A helical minibinder against a Methylophaga antitoxin

The starting design was a helical minibinder of 65 residues. It sat with its second and third helices, and the loop between them, against the antitoxin component of a toxin-antitoxin system from Methylophaga nitratireducenticrescens. Every structure described here, and every gain, loss or lack of change, was computed rather than measured.

Target sequence: MTFNFNALAISDDELNTASDILGIYVKNQKALNHSINDGLNASCLKLLQNELALNSLELSQLLNVSIRTLSRRKSSGKLNKNESQRVFLLTIMIVIANKVLGDHGSALRWLKSPKKALNGISPLEHAKSDQKIEKLINILHQIEHGVFL

Starting design: MKEEVPQKIRDFIEDAKTQDPPFAEHGVFLVSILLEMLENGEISPERAIEMQNKLKKKAEKHRRQ

A model of the two together, with the target as the first chain:
Amino acid sequence: MTFNFNALAISDDELNTASDILGIYVKNQKALNHSINDGLNASCLKLLQNELALNSLELSQLLNVSIRTLSRRKSSGKLNKNESQRVFLLTIMIVIANKVLGDHGSALRWLKSPKKALNGISPLEHAKSDQKIEKLINILHQIEHGVFL
Amino acid sequence: MKEEVPQKIRDFIEDAKTQDPPFAEHGVFLVSILLEMLENGEISPERAIEMQNKLKKKAEKHRRQ
């Protein structure tokens, strides 16, 4: 079963860039979905944490898991399916934000700063469920490509 | 002046309000996000102009079709 990439209009370039950030080596989109469903290597946690310049508390809040669970995943070496889906979606959001804002530093500032459009919270604070991350991805794509009204 | 809003973006917002409510609300929301990016210095003026031109092209498509 494919991770809802078609509904999000995620391009092959975006998938490949996100995979590179997370150190995922796969042949095609089907293999990528299998890797996410089987559980990504826990090293993806550190790679995502570094990409967003987060401390452990911020990462735990973003992923909606306890710090103890994060430590357990780093020790066990593997994420579960839900954690893997969230990590990959967040990485896709970063890839698209980099494109929209023009560079990674600007994207990080946007992701971390409170927005009036989001009722006073940052995009990262907003991004605490898969549904919310997908909405941000759609918003960023629509701004990038002018696909709306 | 409380904020810098380029007149072209303000004009686009007023035009978006003339559309049916679901589309008008969504368009205004997207432009407000772009406007906030510009106000906060998170996006360059050149990048913002590029995105505004994409938005205008979308609106002008109705005229040509």

On the binder's second helix, Phe29, Leu30 and Ile33 covered a nonpolar patch formed by target Ile139, Ile143 and Phe148, while Met37 lay against target Val100, Leu101 and Trp110. Binder Glu36 and Glu42 engaged the target loop around Lys115. From the third helix, Arg47 and Lys54 made hydrogen bonds to the target's backbone, and Met51 rested on target Ile143.

The first mutant had leucine in place of Glu36, on the second helix, and ranked far lower than the start. The glutamate had lain along target Lys115 and Lys116 and hydrogen-bonded to the backbone of Lys116 and Ala117. A leucine side chain cannot make such bonds or complement the lysines' charge, which may be why the mutant had no reliable placement on the target.

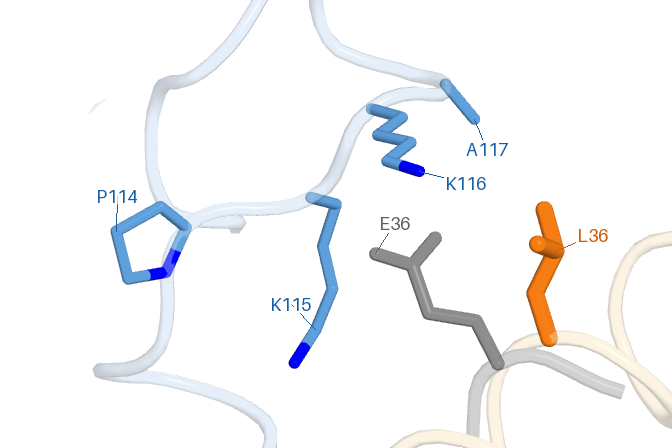
Leucine in place of Glu36 near target Lys115, Lys116 and Ala117, with the old side chain in gray, the new one in orange and target residues in blue. Throughout, dashed lines are the polar contacts of just the one model drawn; a bond that most other predictions lack is treated as absent in the text.

With phenylalanine in place of Leu30, the modelled interaction became weaker. The leucine had occupied the middle of the interface, among target Ile139, Gln142, Ile143 and Phe148. The mutant's position was uncertain, but a larger, rigid ring plausibly fitted this space less well.

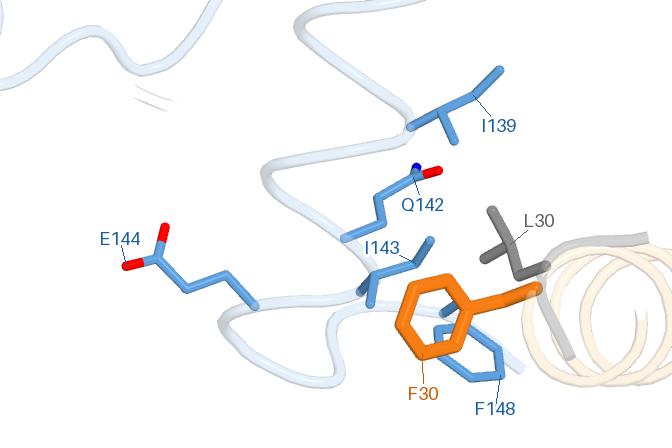
Phenylalanine in place of Leu30, laid onto the earlier design's pose, with target Ile139, Gln142, Ile143 and Phe148.

Isoleucine in place of Ala24, early in the second helix, gave a poorer predicted binder. The alanine had made no lasting contact with the target, and the mutant could not be placed with confidence, so the contacts offered no explanation.

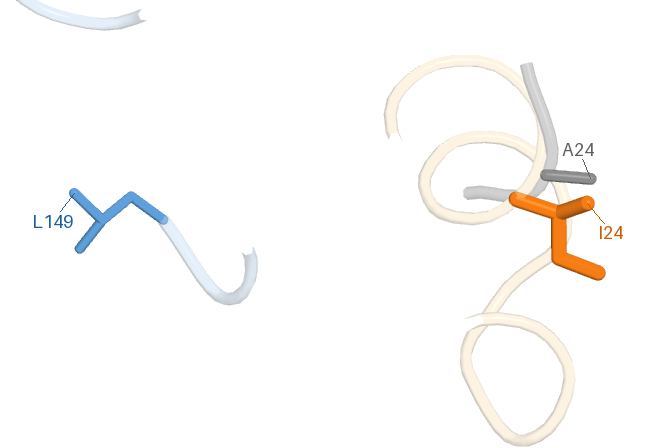
Isoleucine in place of Ala24, with target Leu149.

Alanine in place of Gly27, on the same helix, made the modelled interaction much stronger. Glycine had only grazed target Phe148, whereas alanine packed against it. Binder His26 also reached that ring, and binder Ile33 and Arg47 met target Ala117 and Gly102 respectively, although binder Lys58 left target Gly146. The added methyl group probably filled a small gap, and it may also have steadied the helix, since alanine favors helical structure far more than glycine does. This mutant became the best design so far, and Ala27 was carried forward.

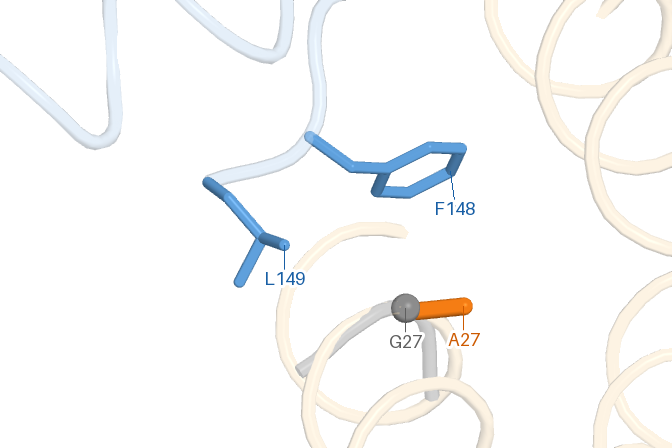
Alanine in place of Gly27, with target Phe148 and Leu149.

The next mutant combined leucine in place of Met37 with glutamine in place of Lys58, and it ranked far below the Ala27 design. Methionine had spanned target Val100, Leu101 and Trp110, but the shorter, branched leucine reached only Leu101. On the third helix, Lys58 had been resting on target Phe148, while glutamine merely brushed target Gly146 and Val147. Both sites lost packing, and their shares in the outcome could not be separated.

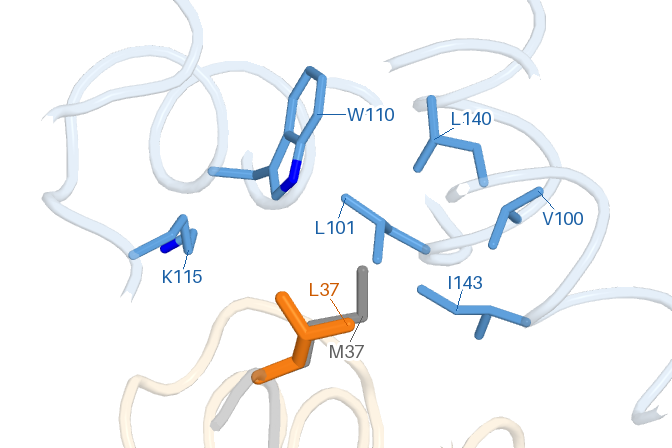
Leucine in place of Met37, with target Val100, Leu101 and Trp110.

Valine in place of Phe29, together with phenylalanine in place of Met51, weakened the modelled interaction. The ring of Phe29 had covered target Ala117 and Ile139, and valine kept no steady hold on either. Phe51 retained methionine's contacts with target Val100 and Ile143 and added Glu144. The loss at position 29 seemed the likelier cause, though neither substitution was tried alone.

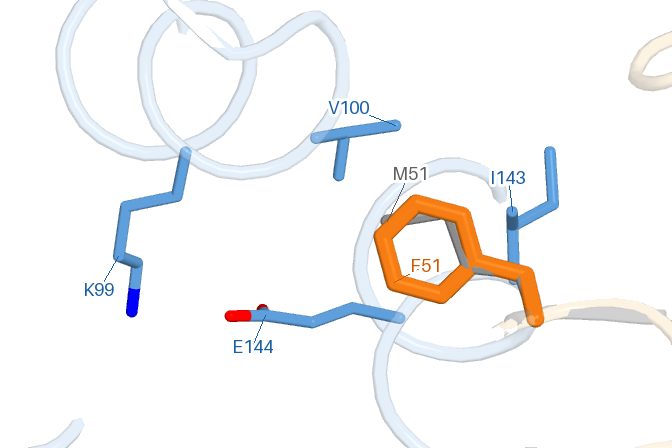
Phenylalanine in place of Met51, with target Val100, Ile143 and Glu144.

A mutant with isoleucine in place of Phe29 was a much poorer predicted binder. Phenylalanine had bridged target Ala117 and Ile139, but with isoleucine no dependable arrangement of the complex emerged. Nonpolar character alone was apparently not enough here, and the reach and broad face of the ring may have mattered.

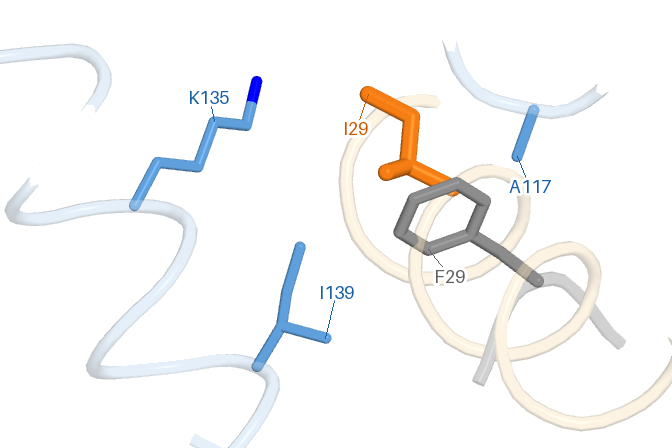
Isoleucine in place of Phe29, with target Ala117, Lys135 and Ile139.

With tyrosine in place of Glu42 and threonine in place of Lys54, the design ranked far lower. From the binder's loop, Glu42 had lain against target Arg109 and Trp110 and formed a salt bridge with Lys115. Binder Lys54 had hydrogen-bonded to the backbone of target Glu144 and touched His145. The mutant had no well-defined position on the target. Tyrosine lacks the charge for the salt bridge and threonine lacks lysine's reach, so either could have contributed.

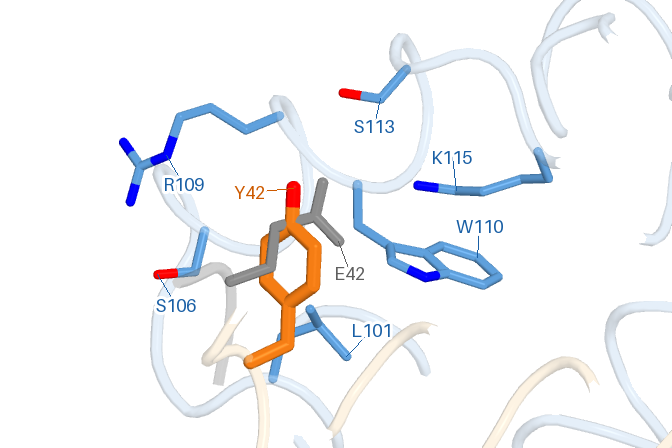
Tyrosine in place of Glu42, with target Arg109, Trp110 and Lys115.

Aspartate in place of Glu36 made the modelled interaction weaker. The shorter acid still lay along target Lys115 and Lys116, kept the hydrogen bond to the backbone of Lys116 and added one to Ala117. These contacts did not account for the decline, although glutamate's extra methylene may have let it reach the loop with less strain.

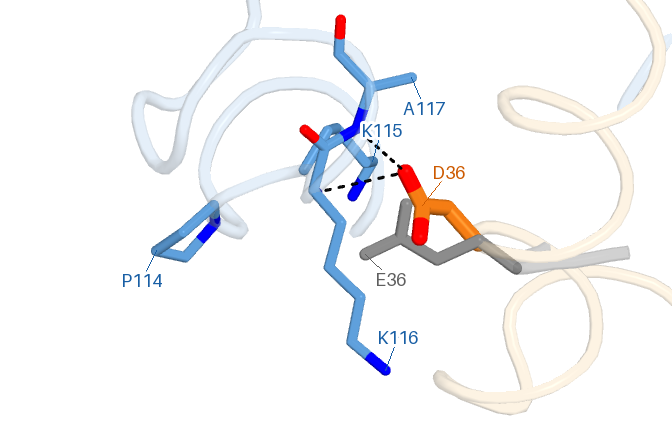
Aspartate in place of Glu36, with target Lys115, Lys116 and Ala117.

Pairing tryptophan in place of Phe29 with leucine in place of Glu42 produced a much poorer predicted binder. The binder shifted on the target, and the tryptophan lodged among target Trp110, Leu118, Pro123, His126, Leu136 and Ile139. Leu42 lay against target Leu101 and Gly102, and the salt bridge to Lys115 was gone. Binder Glu25 paired with target Lys132 and Lys135, but binder Phe23 and Ala27 came away from target Phe148. The extensive new contacts apparently did not make up for the arrangement they displaced.

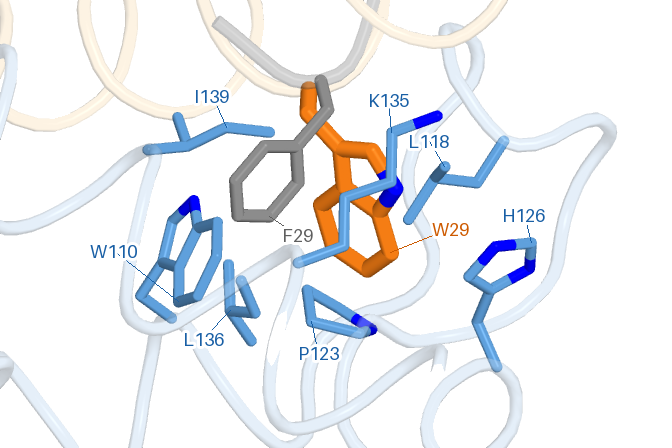
Tryptophan in place of Phe29, with the old binder laid onto the new pose, among target Trp110, Leu118, Pro123, His126, Leu136 and Ile139.

Leucine in place of Met51, on the third helix, gave a better predicted binder. Methionine had touched target Val100 and Ile143, while leucine kept Ile143 and exchanged Val100 for Glu144. Binder Lys58 regained target Gly146, and binder Arg47 lost target Gly102. This trade did not clearly explain the gain, but leucine is less flexible than methionine and may have given up less freedom on packing. The design with Ala27 and Leu51 became the best so far.

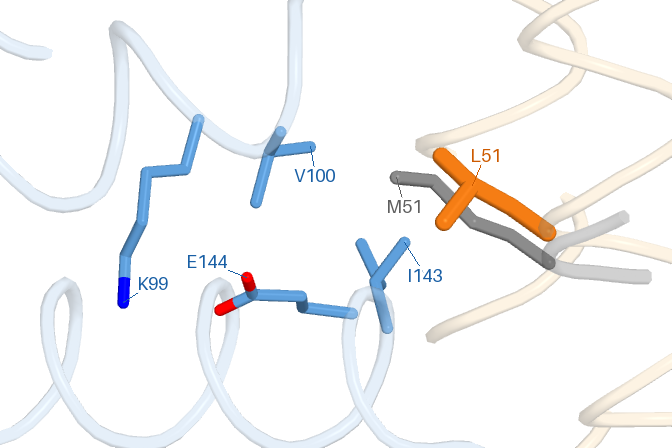
Leucine in place of Met51, with target Val100, Ile143 and Glu144.

On that background, isoleucine in place of Met37 ranked lower. It held target Leu101 and Trp110 but lost Val100. Binder Leu30 and Leu51 also lost target Ile139 and Glu144 respectively, although binder Ile33 picked up Ile139 and the backbone of binder Gly41 bonded to target Arg109. As with leucine earlier, a branched side chain seemed unable to span this patch as methionine did.

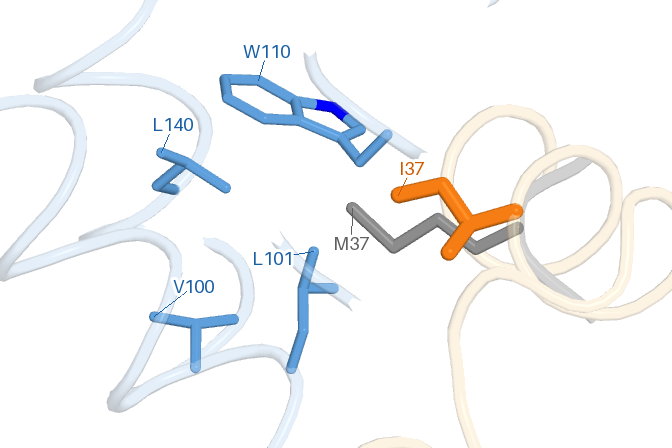
Isoleucine in place of Met37, with target Val100, Leu101 and Trp110.

With glycine in place of Leu30, the modelled interaction became much weaker. Leucine's packing against target Ile139, Gln142, Ile143 and Phe148 all but vanished. Binder Phe23 and Ala27 also lost target Phe148, while Ile9 and Phe12 on the first helix met target Leu149 and Phe148. Removing the side chain probably left a hollow at the center of the interface and loosened the helix.

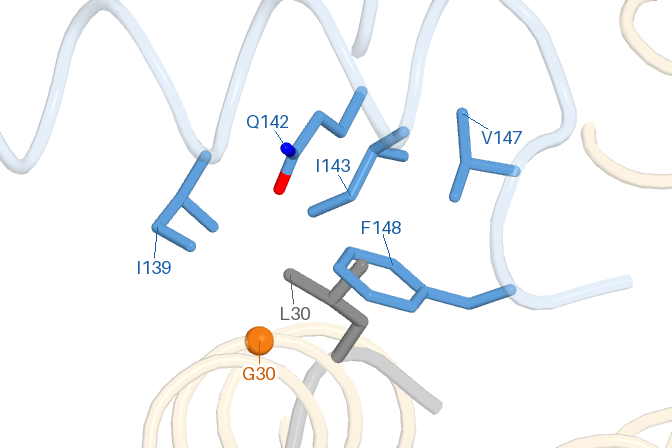
Glycine in place of Leu30, with target Ile139, Gln142, Ile143 and Phe148.

The mutant with tryptophan in place of Arg47 ranked far lower. Arginine had hydrogen-bonded to the backbone of target Lys99 and Val100, whereas tryptophan lay on target Ile143 and Glu144. The binder moved, its Phe23 and Ala27 leaving target Phe148 and its Phe29 meeting target Leu118 and Lys135. Arginine's long side chain is well suited to donating hydrogen bonds to backbone carbonyls, and it had probably helped hold the binder in register.

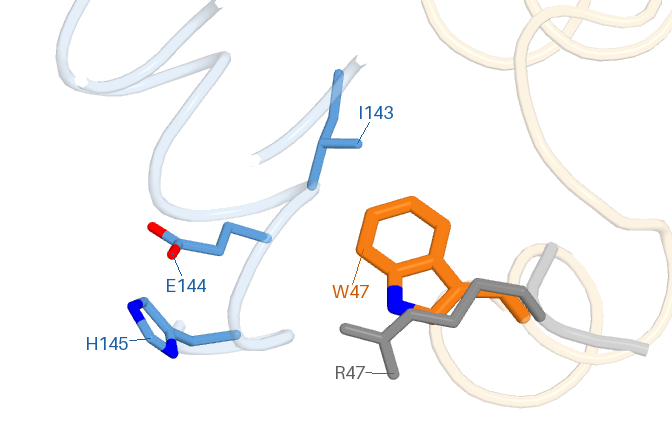
Tryptophan in place of Arg47, with the old binder laid onto the new pose, beside target Ile143, Glu144 and His145.

Tryptophan in place of Ile33, combined with glutamine in place of Glu42, yielded a much poorer predicted binder. The tryptophan kept isoleucine's partners, target Ala117 and Ile143, and spread to others including Trp110, Leu118 and Leu136. Meanwhile binder Leu30 lost target Ile139, and binder Met37 lost target Val100. Glutamine preserved the loop's packing and its hydrogen bond to target Ser113, but offered Lys115 a neutral hydrogen bond where there had been a salt bridge. Crowding by the ring, loss of the charge or both could have been responsible.

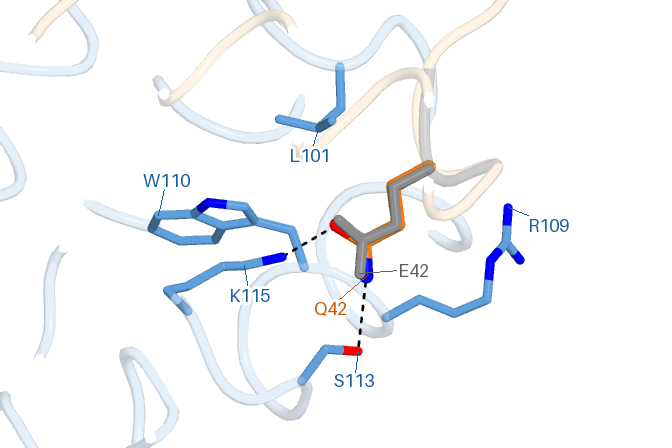
Glutamine in place of Glu42, with target Arg109, Trp110, Ser113 and Lys115.

With leucine in place of Phe12 and glycine in place of Lys58, the modelled interaction became stronger. Position 12, on the first helix, had no steady contact with the target before or after. Lys58 had lain against target Gly146 and Phe148, which glycine only skimmed. Elsewhere, binder Phe29, Lys54 and Leu55 gained contacts with target Ala117, His145 and Ile143 respectively. The helices may have settled more closely onto the target, but neither substitution could be credited alone. Both were kept in the best design so far.

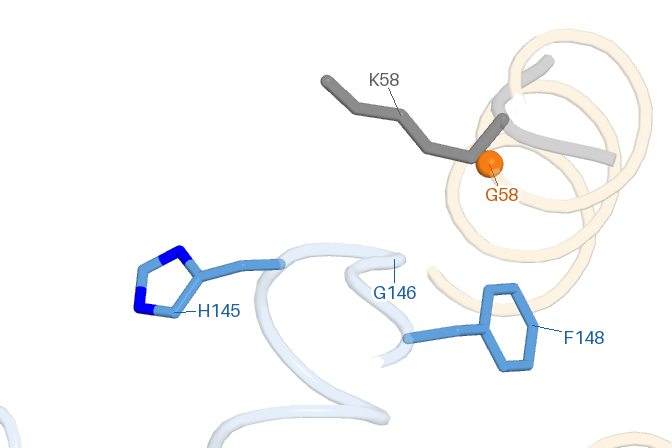
Glycine in place of Lys58, with target His145, Gly146 and Phe148.

Leucine in place of Ile49, on the third helix, left the ranking essentially unchanged. Neither side chain engaged the target in a lasting way, and the loss of a hydrogen bond between binder Glu36 and the backbone of target Ala117 had no evident cost. The substitution was not carried forward.

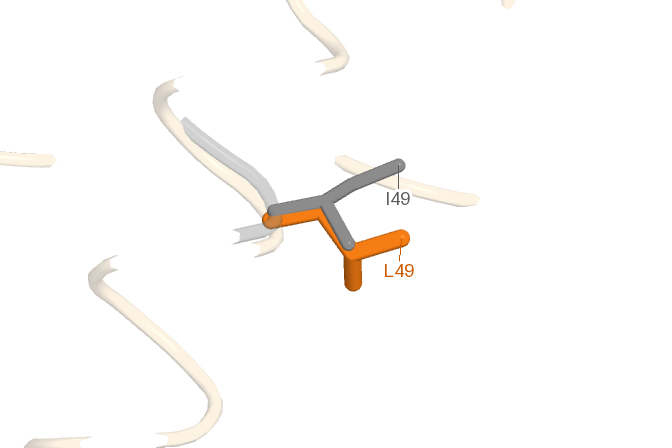
Leucine in place of Ile49, with no target residue near enough to be drawn.

The best design overall thus carried leucine in place of Phe12, alanine in place of Gly27, leucine in place of Met51 and glycine in place of Lys58. It ranked far higher than the start, and its interface was predicted with confidence.

Final design: MKEEVPQKIRDLIEDAKTQDPPFAEHAVFLVSILLEMLENGEISPERAIELQNKLKKGAEKHRRQ

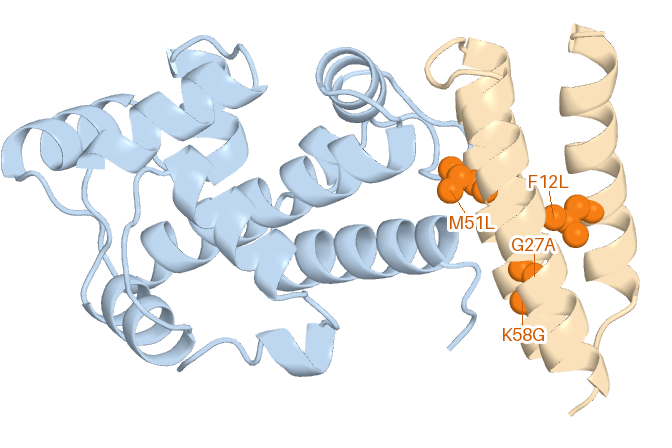
The whole final complex, with the target in pale blue, the binder in pale orange and the side chains that differ from the start as orange spheres.

The predictions favored a closely fitted nonpolar face over target Ile139, Ile143 and Phe148. On the binder this meant a small alanine at position 27, phenylalanine at 29, leucine at 30 and 51, and the retained Ile33 and Leu55, with a long, unbranched methionine at 37 reaching target Leu101 and Trp110. Around that face they favored polar anchors: glutamate at 36 for the target's lysine-bearing loop, and arginine at 47 for the backbone of target Lys99 and Val100. Binder Glu42 and Lys54 also appeared worth keeping, though they, like Ile33, were changed only in double mutants. Position 58 needed no long side chain, at least alongside Leu12.

The predictions went against emptying or enlarging binder position 30, placing branched side chains at 24, 29 or 37, shortening the acid at 36 and exchanging charged anchors for nonpolar residues. Every mutant that brought a new aromatic ring to the interface ranked lower, even when the ring touched more of the target, so fit appeared to matter more than bulk.